Q: The target is a bacterial transposase IS4-like domain-containing protein, with this sequence: MNYLKLNRFSHHLQVSFNRLNVICRSLYKLYAPDGLKHRKNVDQTKLPDSSILAMLIWQTEIGIESQRRFCKFFVGLSHSRFNRRARMLLPLIRCIRQGWNQEVKVGGELLIIDSFPIPVCQPVRNYHVKIFRGIADIGYKATKKIYYYGFKVHAIVSDDGYLLDYAVTKASVHDAKETVELMINAHPINHYLLGDEGYLGKDLAAKLKRMGYVLWTPYRKNMRGAKKHNDHQLMAIRRTIESDFSLLSYYNAENNRARSLVGFQQRLEIAILAYNMAYCLERFN

The starting binder is: MPSALIFLVQLVLEGPDEDDPEFDALMDELFDDYEDFRRTGDEDDEEELRDDFRRRFDDFRRRR

A model of the two together, with the target as the first chain:
């Protein structure tokens, strides 16, 4: 069994857990909020916060979905304690992601906006589930032609695959409704934003233009000038976000089994951080 | 070229797989220098900082 523990991470990211520990210790020193670092009883913990962070990242890289199984083989804490520690680190993970974003010099002028669903229960239970009442709802997953209960993640991603920022809404929220707020919060330097037909609209385009952004979406086939407007290169670039979302699923972004909002947020944030770190390591390797 | 932070992370990945307190101490020094650069440094100095990090890392590696 030690073969799987020893080699899995290094084959996937070409790093050992010891090197990941060094990275996470340094990121903790640089980015951890003072309230986290100096909390009551922090010196009585079995494992440092930086080691918990390293384990969270390592878990996403080696693909062990079960928190209970991961804790049994790789962590010296109970499943309950590990999950509690993971939730405590949410502010740290967010600070690291935000600091990492400032250091990544994303090239090009093009951003892509799209969304993906996060179902939180099996479809047969969509109308009977009790978790997340009042904050999740029913949406439609067009690619699978099914309804789901859960959330929608709206993301802006560079044309070479870096996830700049995201927002979570109820599953029923239309993509166009969240776009302006996401761009305000992300405040990217990129000037062009590509979206699918779901973002088509004069009001959205006008709002984004006043903010300094040019929105491009394909026209529907029956619209005047669609053939000329629907540039094949822009359509191909826009579609690359589907590959980025597919990669995010390997980090369990879509398979989020948390039962609390904070747990949900922590698992999503660690998945995005691991995805973005892997982007940088692959790009410069 | 990557930013100085990403460059340091890449240097950690080039380091030893086993526990090495001397390596850890080196990386602590380099990350401290990065933090000082971020607080007070001129952006034009970033290339020089990366070169210094590479030189100190390579010196460590030669002693191994």
């Amino acid at each position: 069994m030690n073969y799987l523990k020893l080699n899995r991470f290094s084959h996937h990211l070409q790093v050992s857990f010891n090197r990941l520990n060094v990275i996470c210790r340094s990121l903790y020193k640089l980015y951890a909020p003072d309230g986290l670092k100096h909390r009551k009883n922090v010196d009585q913990t079995k494992l440092p916060d930086s080691s918990i962070l390293a384990m969270l990242i390592w878990q996403t890289e080696i693909g062990i979905e079960s928190q209970r199984r991961f804790c049994k083989f790789f962590v010296g804490l109970s499943h309950s304690r590990f999950n509690r520690r993971a939730r405590m680190l949410l502010p740290l993970i967010r600070c690291i992601r935000q600091g990492w974003n400032q250091e990544v010099k994303v090239g090009g002028e093009l951003l892509i906006i799209d969304s993906f669903p996060i179902p939180v229960c099996q479809p047969v239970r969509n109308y009977h589930v009790k978790i997340f009442r009042g904050i999740a709802d029913i949406g439609y997953k067009a690619t699978k032609k099914i309804y789901y209960y859960g959330f929608k993640v709206h993301a802006i991603v560079s044309d070479d695959g870096y996830l700049l920022d995201y927002a979570v809404t109820k599953a029923s929220v239309h993509d166009a409704k969240e776009t302006v707020e996401l761009m305000i919060n992300a405040h990217p330097i990129n000037h062009y934003l590509l979206g699918d037909e779901g973002y088509l609209g004069k009001d959205l385009a006008a709002k984004l233009k006043r903010m300094g952004y040019v929105l491009w979406t394909p026209y529907r086939k029956n619209m005047r000038g669609a053939k000329k407007h629907n540039d094949h290169q822009l359509m191909a670039i826009r579609r690359t976000i589907e590959s980025d979302f597919s990669l995010l699923s390997y980090y369990n972004a879509e398979n989020n089994r948390a039962r609390s909002l904070v747990g949900f947020q922590q698992r999503l944030e660690i998945a995005i951080l691991a995805y973005n770190m892997a982007y940088c390591l692959e790009r410069f390797n | 070229m990557p930013s100085a932070l990403i460059f340091l992370v890449q240097l950690v990945l080039e380091g030893p797989d086993e526990d090495d307190p001397e390596f850890d101490a080196l990386m602590d020094e380099l990350f401290d220098d990065y933090e000082d650069f971020r607080r007070t440094g001129d952006e034009d100095d970033e290339e020089e900082l990366r070169d210094d990090f590479r030189r100190r890392f390579d010196d460590f590696r030669r002693r191994r």

A: Every structure and binding outcome here is computed, not measured.

Q: Binder Q10, in helix 1, grazes target C280, L281 and F284. Does Q10->A improve complementarity?

A: No, predicted binding is about the same, and the mutation is dropped. Alanine only brushes L281, so the glutamine probably contributes little.

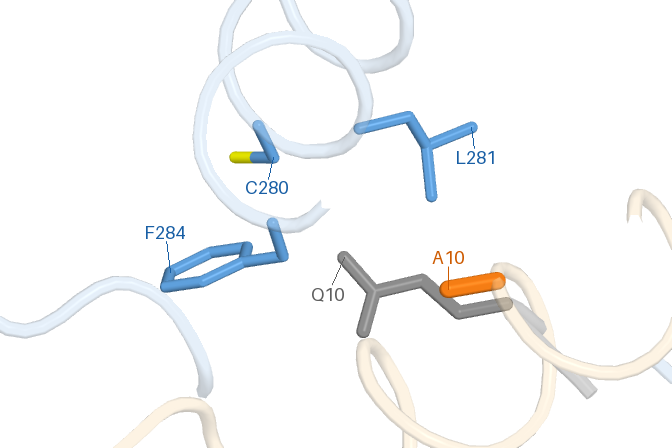
Q10->A beside target C280, L281 and F284, with the old side chain gray, the new one orange and target residues blue. Throughout, dashed lines are the polar contacts of just the one model drawn; the text counts only contacts that most of the models share.

Q: Binder loop residue G15 lightly touches target R19. What does G15->W do to engagement?

A: Probably little, so glycine stays. Tryptophan lies against R19, but binder D17 loses its salt bridge to that arginine. Gains and losses around the loop may cancel.

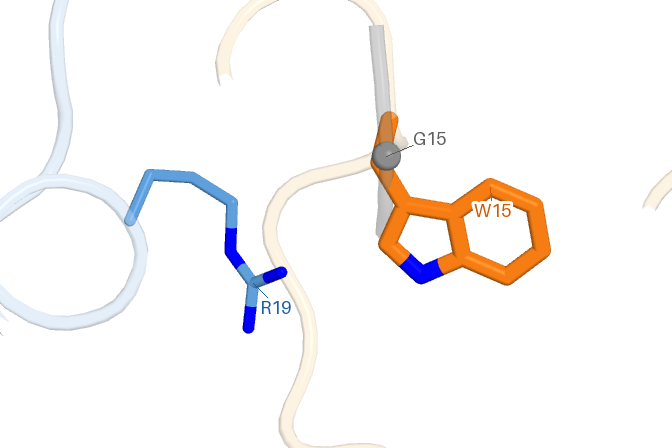
G15->W beside target R19.

Q: Binder D19, in the same loop, just reaches target N18. Does D19->P compromise recognition?

A: No, predicted recognition improves, making this the best design so far. Proline rests against N18, and its ring restricts the backbone, which may hold the loop in a suitable shape.

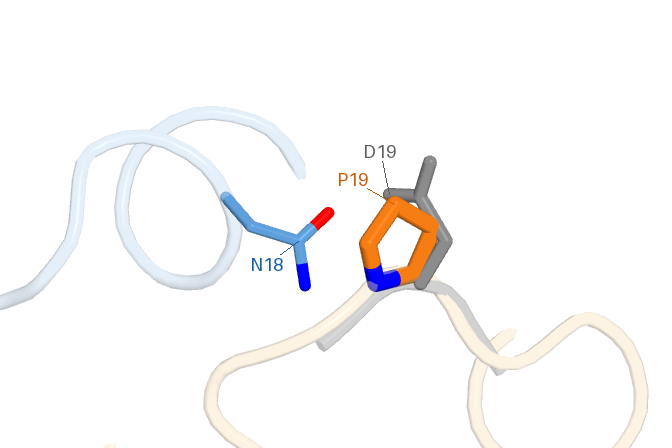
D19->P beside target N18.

Q: Binder S3 hydrogen-bonds to target E103, G15's backbone now bonds to target R19, and M27 in helix 2 touches target V22. Do S3->A, G15->S and M27->E together improve the fit?

A: No, predicted binding is far worse, and all three are discarded. The binder has no reliable modelled placement. Losing a hydroxyl, restricting the loop or putting charge against valine could each hurt, but their effects cannot be separated.

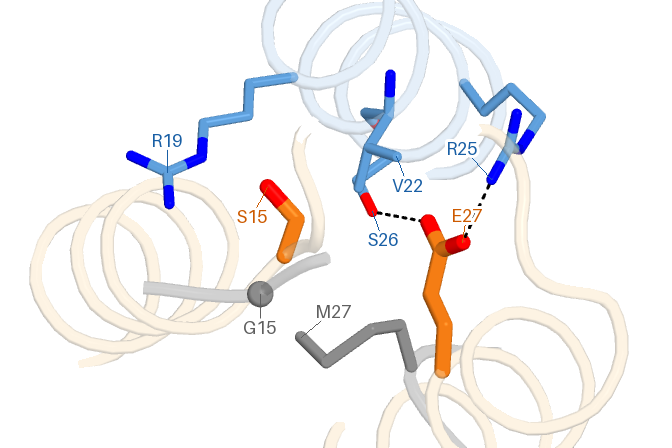
M27->E and G15->S with target R19, V22, R25 and S26.

Q: Binder E35, in helix 2, leans on target L30. What should E35->P do to engagement?

A: Probably weaken it greatly, so it is rejected. Proline only skims target K29 and L30, while binder L5 loses target Y31 and E103. Lacking a backbone NH, proline likely distorts the helix and shifts the interface.

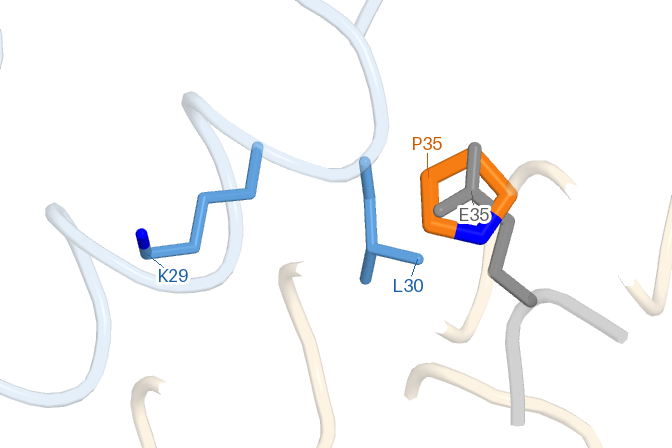
E35->P beside target K29 and L30.

Q: Does E35->D, shortening that same side chain against target L30, compromise recognition?

A: No, recognition is predicted to improve, and this variant becomes the best design so far. Aspartate keeps both the charge and the L30 contact. A shorter acid may fit more comfortably, though the contacts show no clear cause.

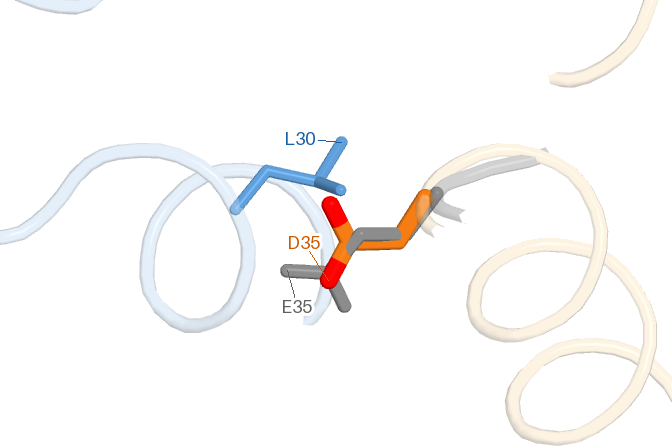
E35->D beside target L30.

Q: Binder D35 now sits against target L30. Does D35->I improve complementarity?

A: No, modelled binding worsens, and aspartate stays. Isoleucine touches target K29 and L30, but binder R38 loses its hydrogen bond to L30's backbone and binder F31 loses L30 too. The branched, nonpolar side chain may displace its neighbours.

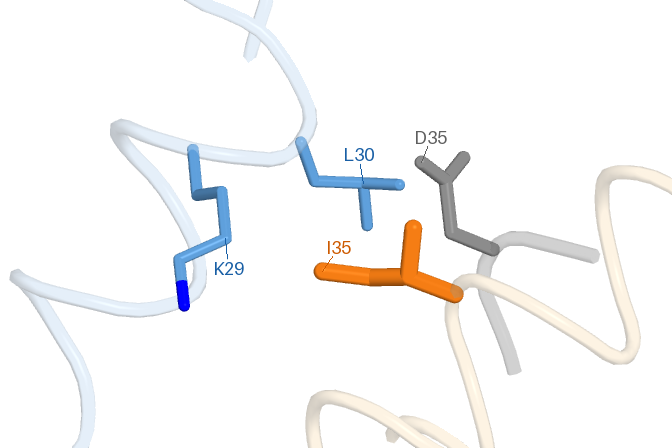
D35->I beside target K29 and L30.

Q: In binder helix 2, D24 forms a salt bridge with target R25, F31 touches target S26 and L30, and Y34 touches L30 and hydrogen-bonds to target E103. What follows from D24->E, F31->V and Y34->F?

A: Probably stronger engagement, and all three enter the best design so far. E24 only grazes target V22 and R25, V31 meets S26, K29 and L30, and F34 lies against L30 and E103. Smaller side chains at 31 and 34 may seat the helix better, but no single mutation can be credited.

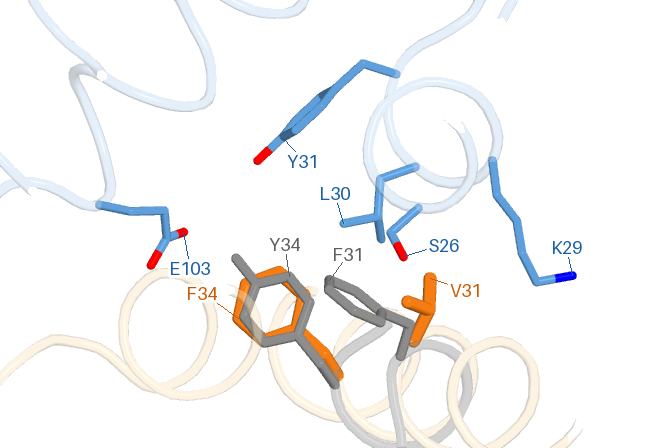
F31->V and Y34->F with target S26, K29, L30, Y31 and E103.

Q: Binder Q10 now rests on target F284. Does Q10->M compromise recognition?

A: No, predicted recognition is essentially unaffected, and glutamine stays. Methionine keeps the F284 contact while binder I6 loses target C280. Extra hydrophobicity here seems to offer little.

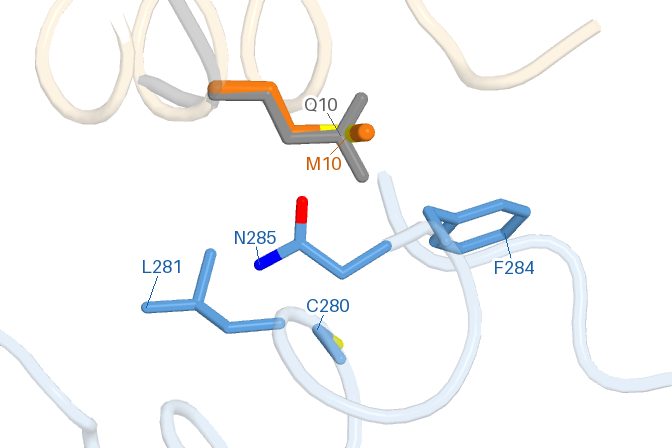
Q10->M with target C280, L281, F284 and N285.

Q: Binder loop residue D17 hydrogen-bonds to target S16 and forms a salt bridge with target R19. Does D17->H improve the fit?

A: No, computed binding is far worse, so the mutation is dropped. Histidine touches R19 but makes neither polar link. A short carboxylate serving both partners probably anchors the loop, although the tryptophan variant at 15 tolerates losing the salt bridge alone.

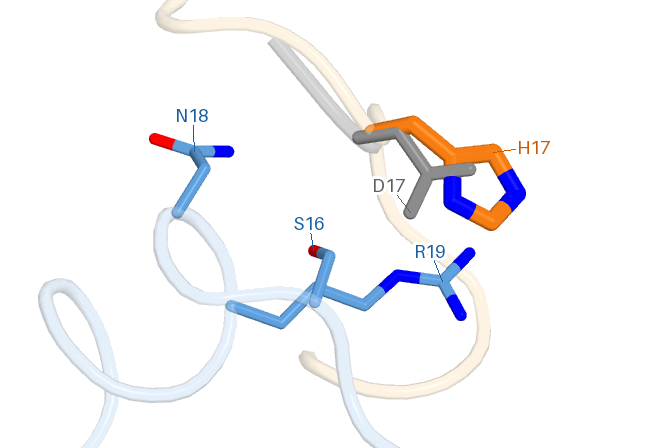
D17->H with target S16, N18 and R19.

Q: Binder Q10 touches target F284, E18's backbone bonds to target N18, and F34 meets target L30 and E103. How do Q10->Y, E18->D and F34->L affect engagement?

A: They probably weaken it, and none is kept. Y10 and D18 preserve the old contacts, but L34 no longer reaches E103, and binder E46 loses a salt bridge to target K105. The missing ring at 34 may matter, though this variant cannot isolate it.

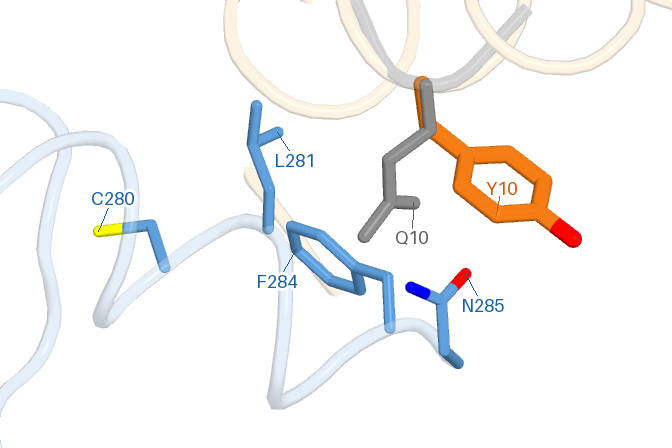
Q10->Y with target C280, L281, F284 and N285.

Q: Binder L5, in helix 1, nestles against target Y31 and E103. Does L5->A compromise recognition?

A: Yes, severely in the prediction, so leucine stays. Alanine makes only a backbone hydrogen bond to E103, and binder D35 and E46 lose their target contacts. Leucine's bulk probably fills a space that helps position the whole binder.

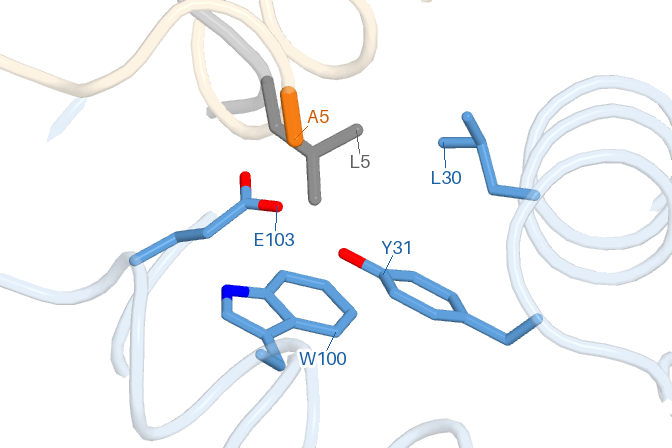
L5->A with target L30, Y31, W100 and E103.

Q: Binder P19 touches target N18, M27 touches target V22, and V31 meets target S26, K29 and L30. Do P19->D, M27->I and V31->F improve complementarity?

A: No, predicted binding worsens, and all are discarded. D19 has no lasting contact, I27 keeps V22, and F31 keeps S26 and L30 but misses K29. Undoing the earlier proline gain is a plausible cause, though the other mutations may contribute.

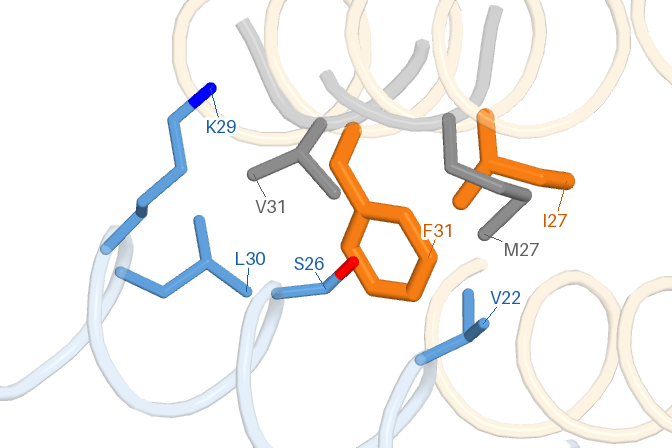
V31->F and M27->I with target V22, S26, K29 and L30.

Q: Binder V9, in helix 1, sits among target I23, W100 and L281. What does V9->L do to engagement?

A: Probably little, and valine stays. Leucine contacts only W100, suggesting that this hydrophobic patch tolerates a longer side chain without rewarding it.

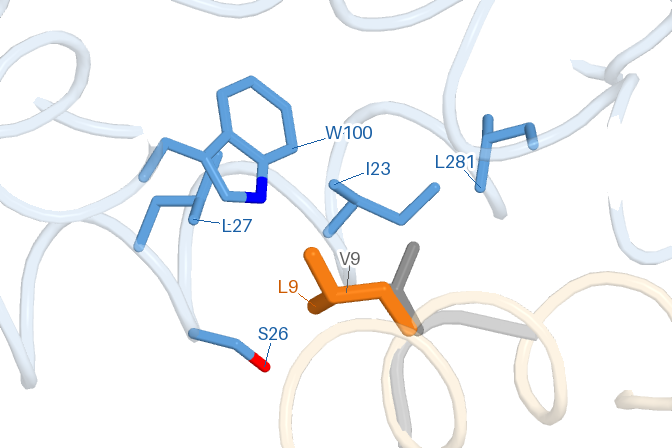
V9->L with target I23, S26, L27, W100 and L281.

Q: Binder I6, also in helix 1, touches target W100 and C280. Does I6->F compromise recognition?

A: No, modelled recognition is about the same, and isoleucine stays. The ring adds target E103, V104 and F284, but binder S3 loses its hydrogen bond to E103's backbone, possibly offsetting the gain.

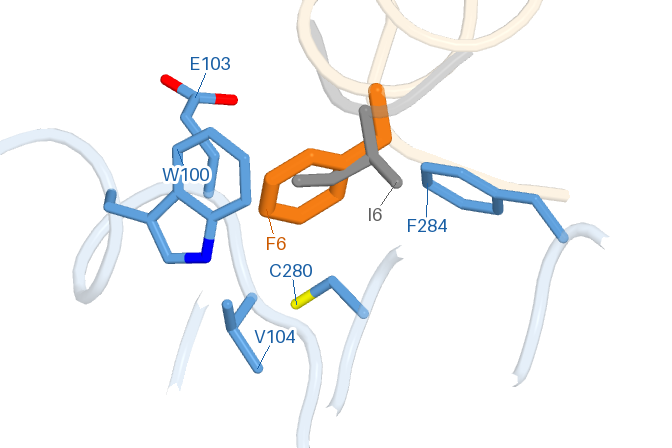
I6->F with target W100, E103, V104, C280 and F284.

Q: Binder E24 lightly brushes target V22 and R25. Does E24->L improve the fit?

A: No, predicted binding hardly changes, so it is not adopted. Leucine lies against both, but binder M27 loses V22 and binder P19 moves from target N18 to V22. Contacts seem to be traded with no net benefit.

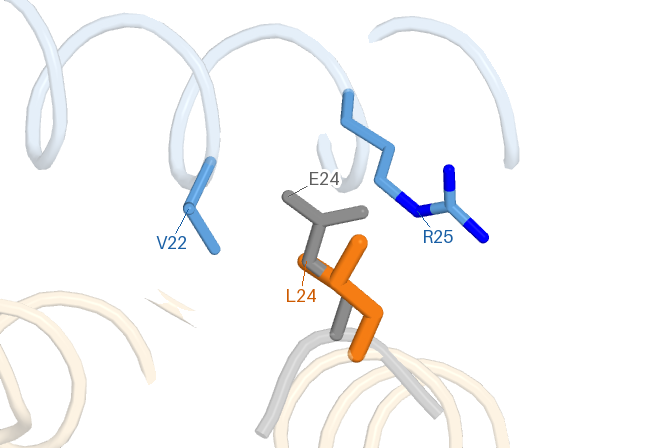
E24->L beside target V22 and R25.

Q: Binder P2, in the N-terminal loop, rests against target F284. What does P2->K mean for engagement?

A: Probably no real change, and proline stays. Lysine keeps that contact and hydrogen-bonds to F284's backbone, while binder S3 loses its bond to target E103's backbone. One bond may simply replace another.

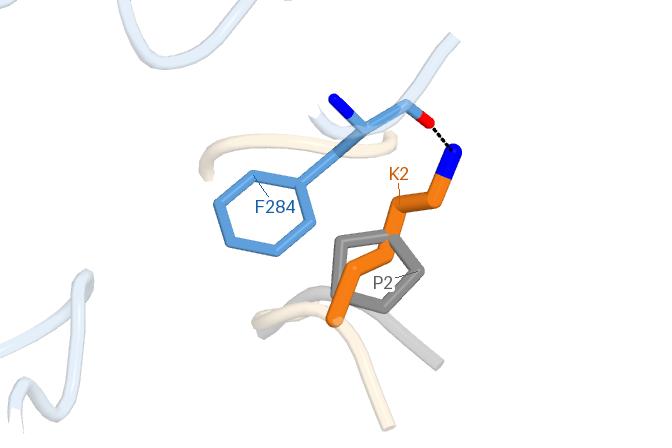
P2->K beside target F284.

Q: Which design is best overall?

A: The one carrying D19->P, D24->E, F31->V, Y34->F and E35->D. Its predicted binding is far better than the starting binder's, and its interface is modelled with confidence. Its sequence is: MPSALIFLVQLVLEGPDEPDPEFEALMDELVDDFDDFRRTGDEDDEEELRDDFRRRFDDFRRRR

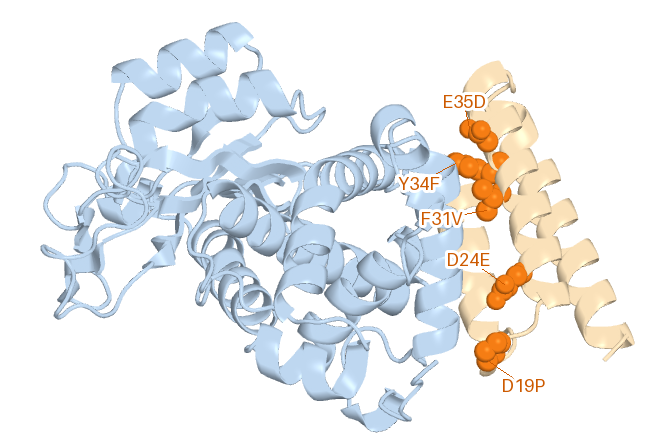
The final complex, with the target pale blue, the binder pale orange and side chains that differ from the start as orange spheres.

Q: What does this target want from a binder?

A: The predictions favor a hydrophobic face on helix 1. Binder L5 supplies bulk against target Y31 and E103, while I6, V9, V12 and L13 cover the surface formed by target V22, I23, W100, C280 and L281. Enlarging 6 or 9 brings no predicted gain, nor do the single mutations at 2, 10, 15 and 24.

In the loop, they favor aspartate at 17 for target S16 and R19, and proline at 19 against target N18. On helix 2, they favor V31 and F34, supported only as a group with E24, and a short acid at 35, around target L30. Binder D28 and D32 pair with target R25 and K29, though neither is varied.

The changes to avoid are alanine at 5, histidine at 17, proline or isoleucine at 35, and the combination of S3->A, G15->S and M27->E. Extra contact at one position is no sure gain, because in these models it often comes with losses elsewhere.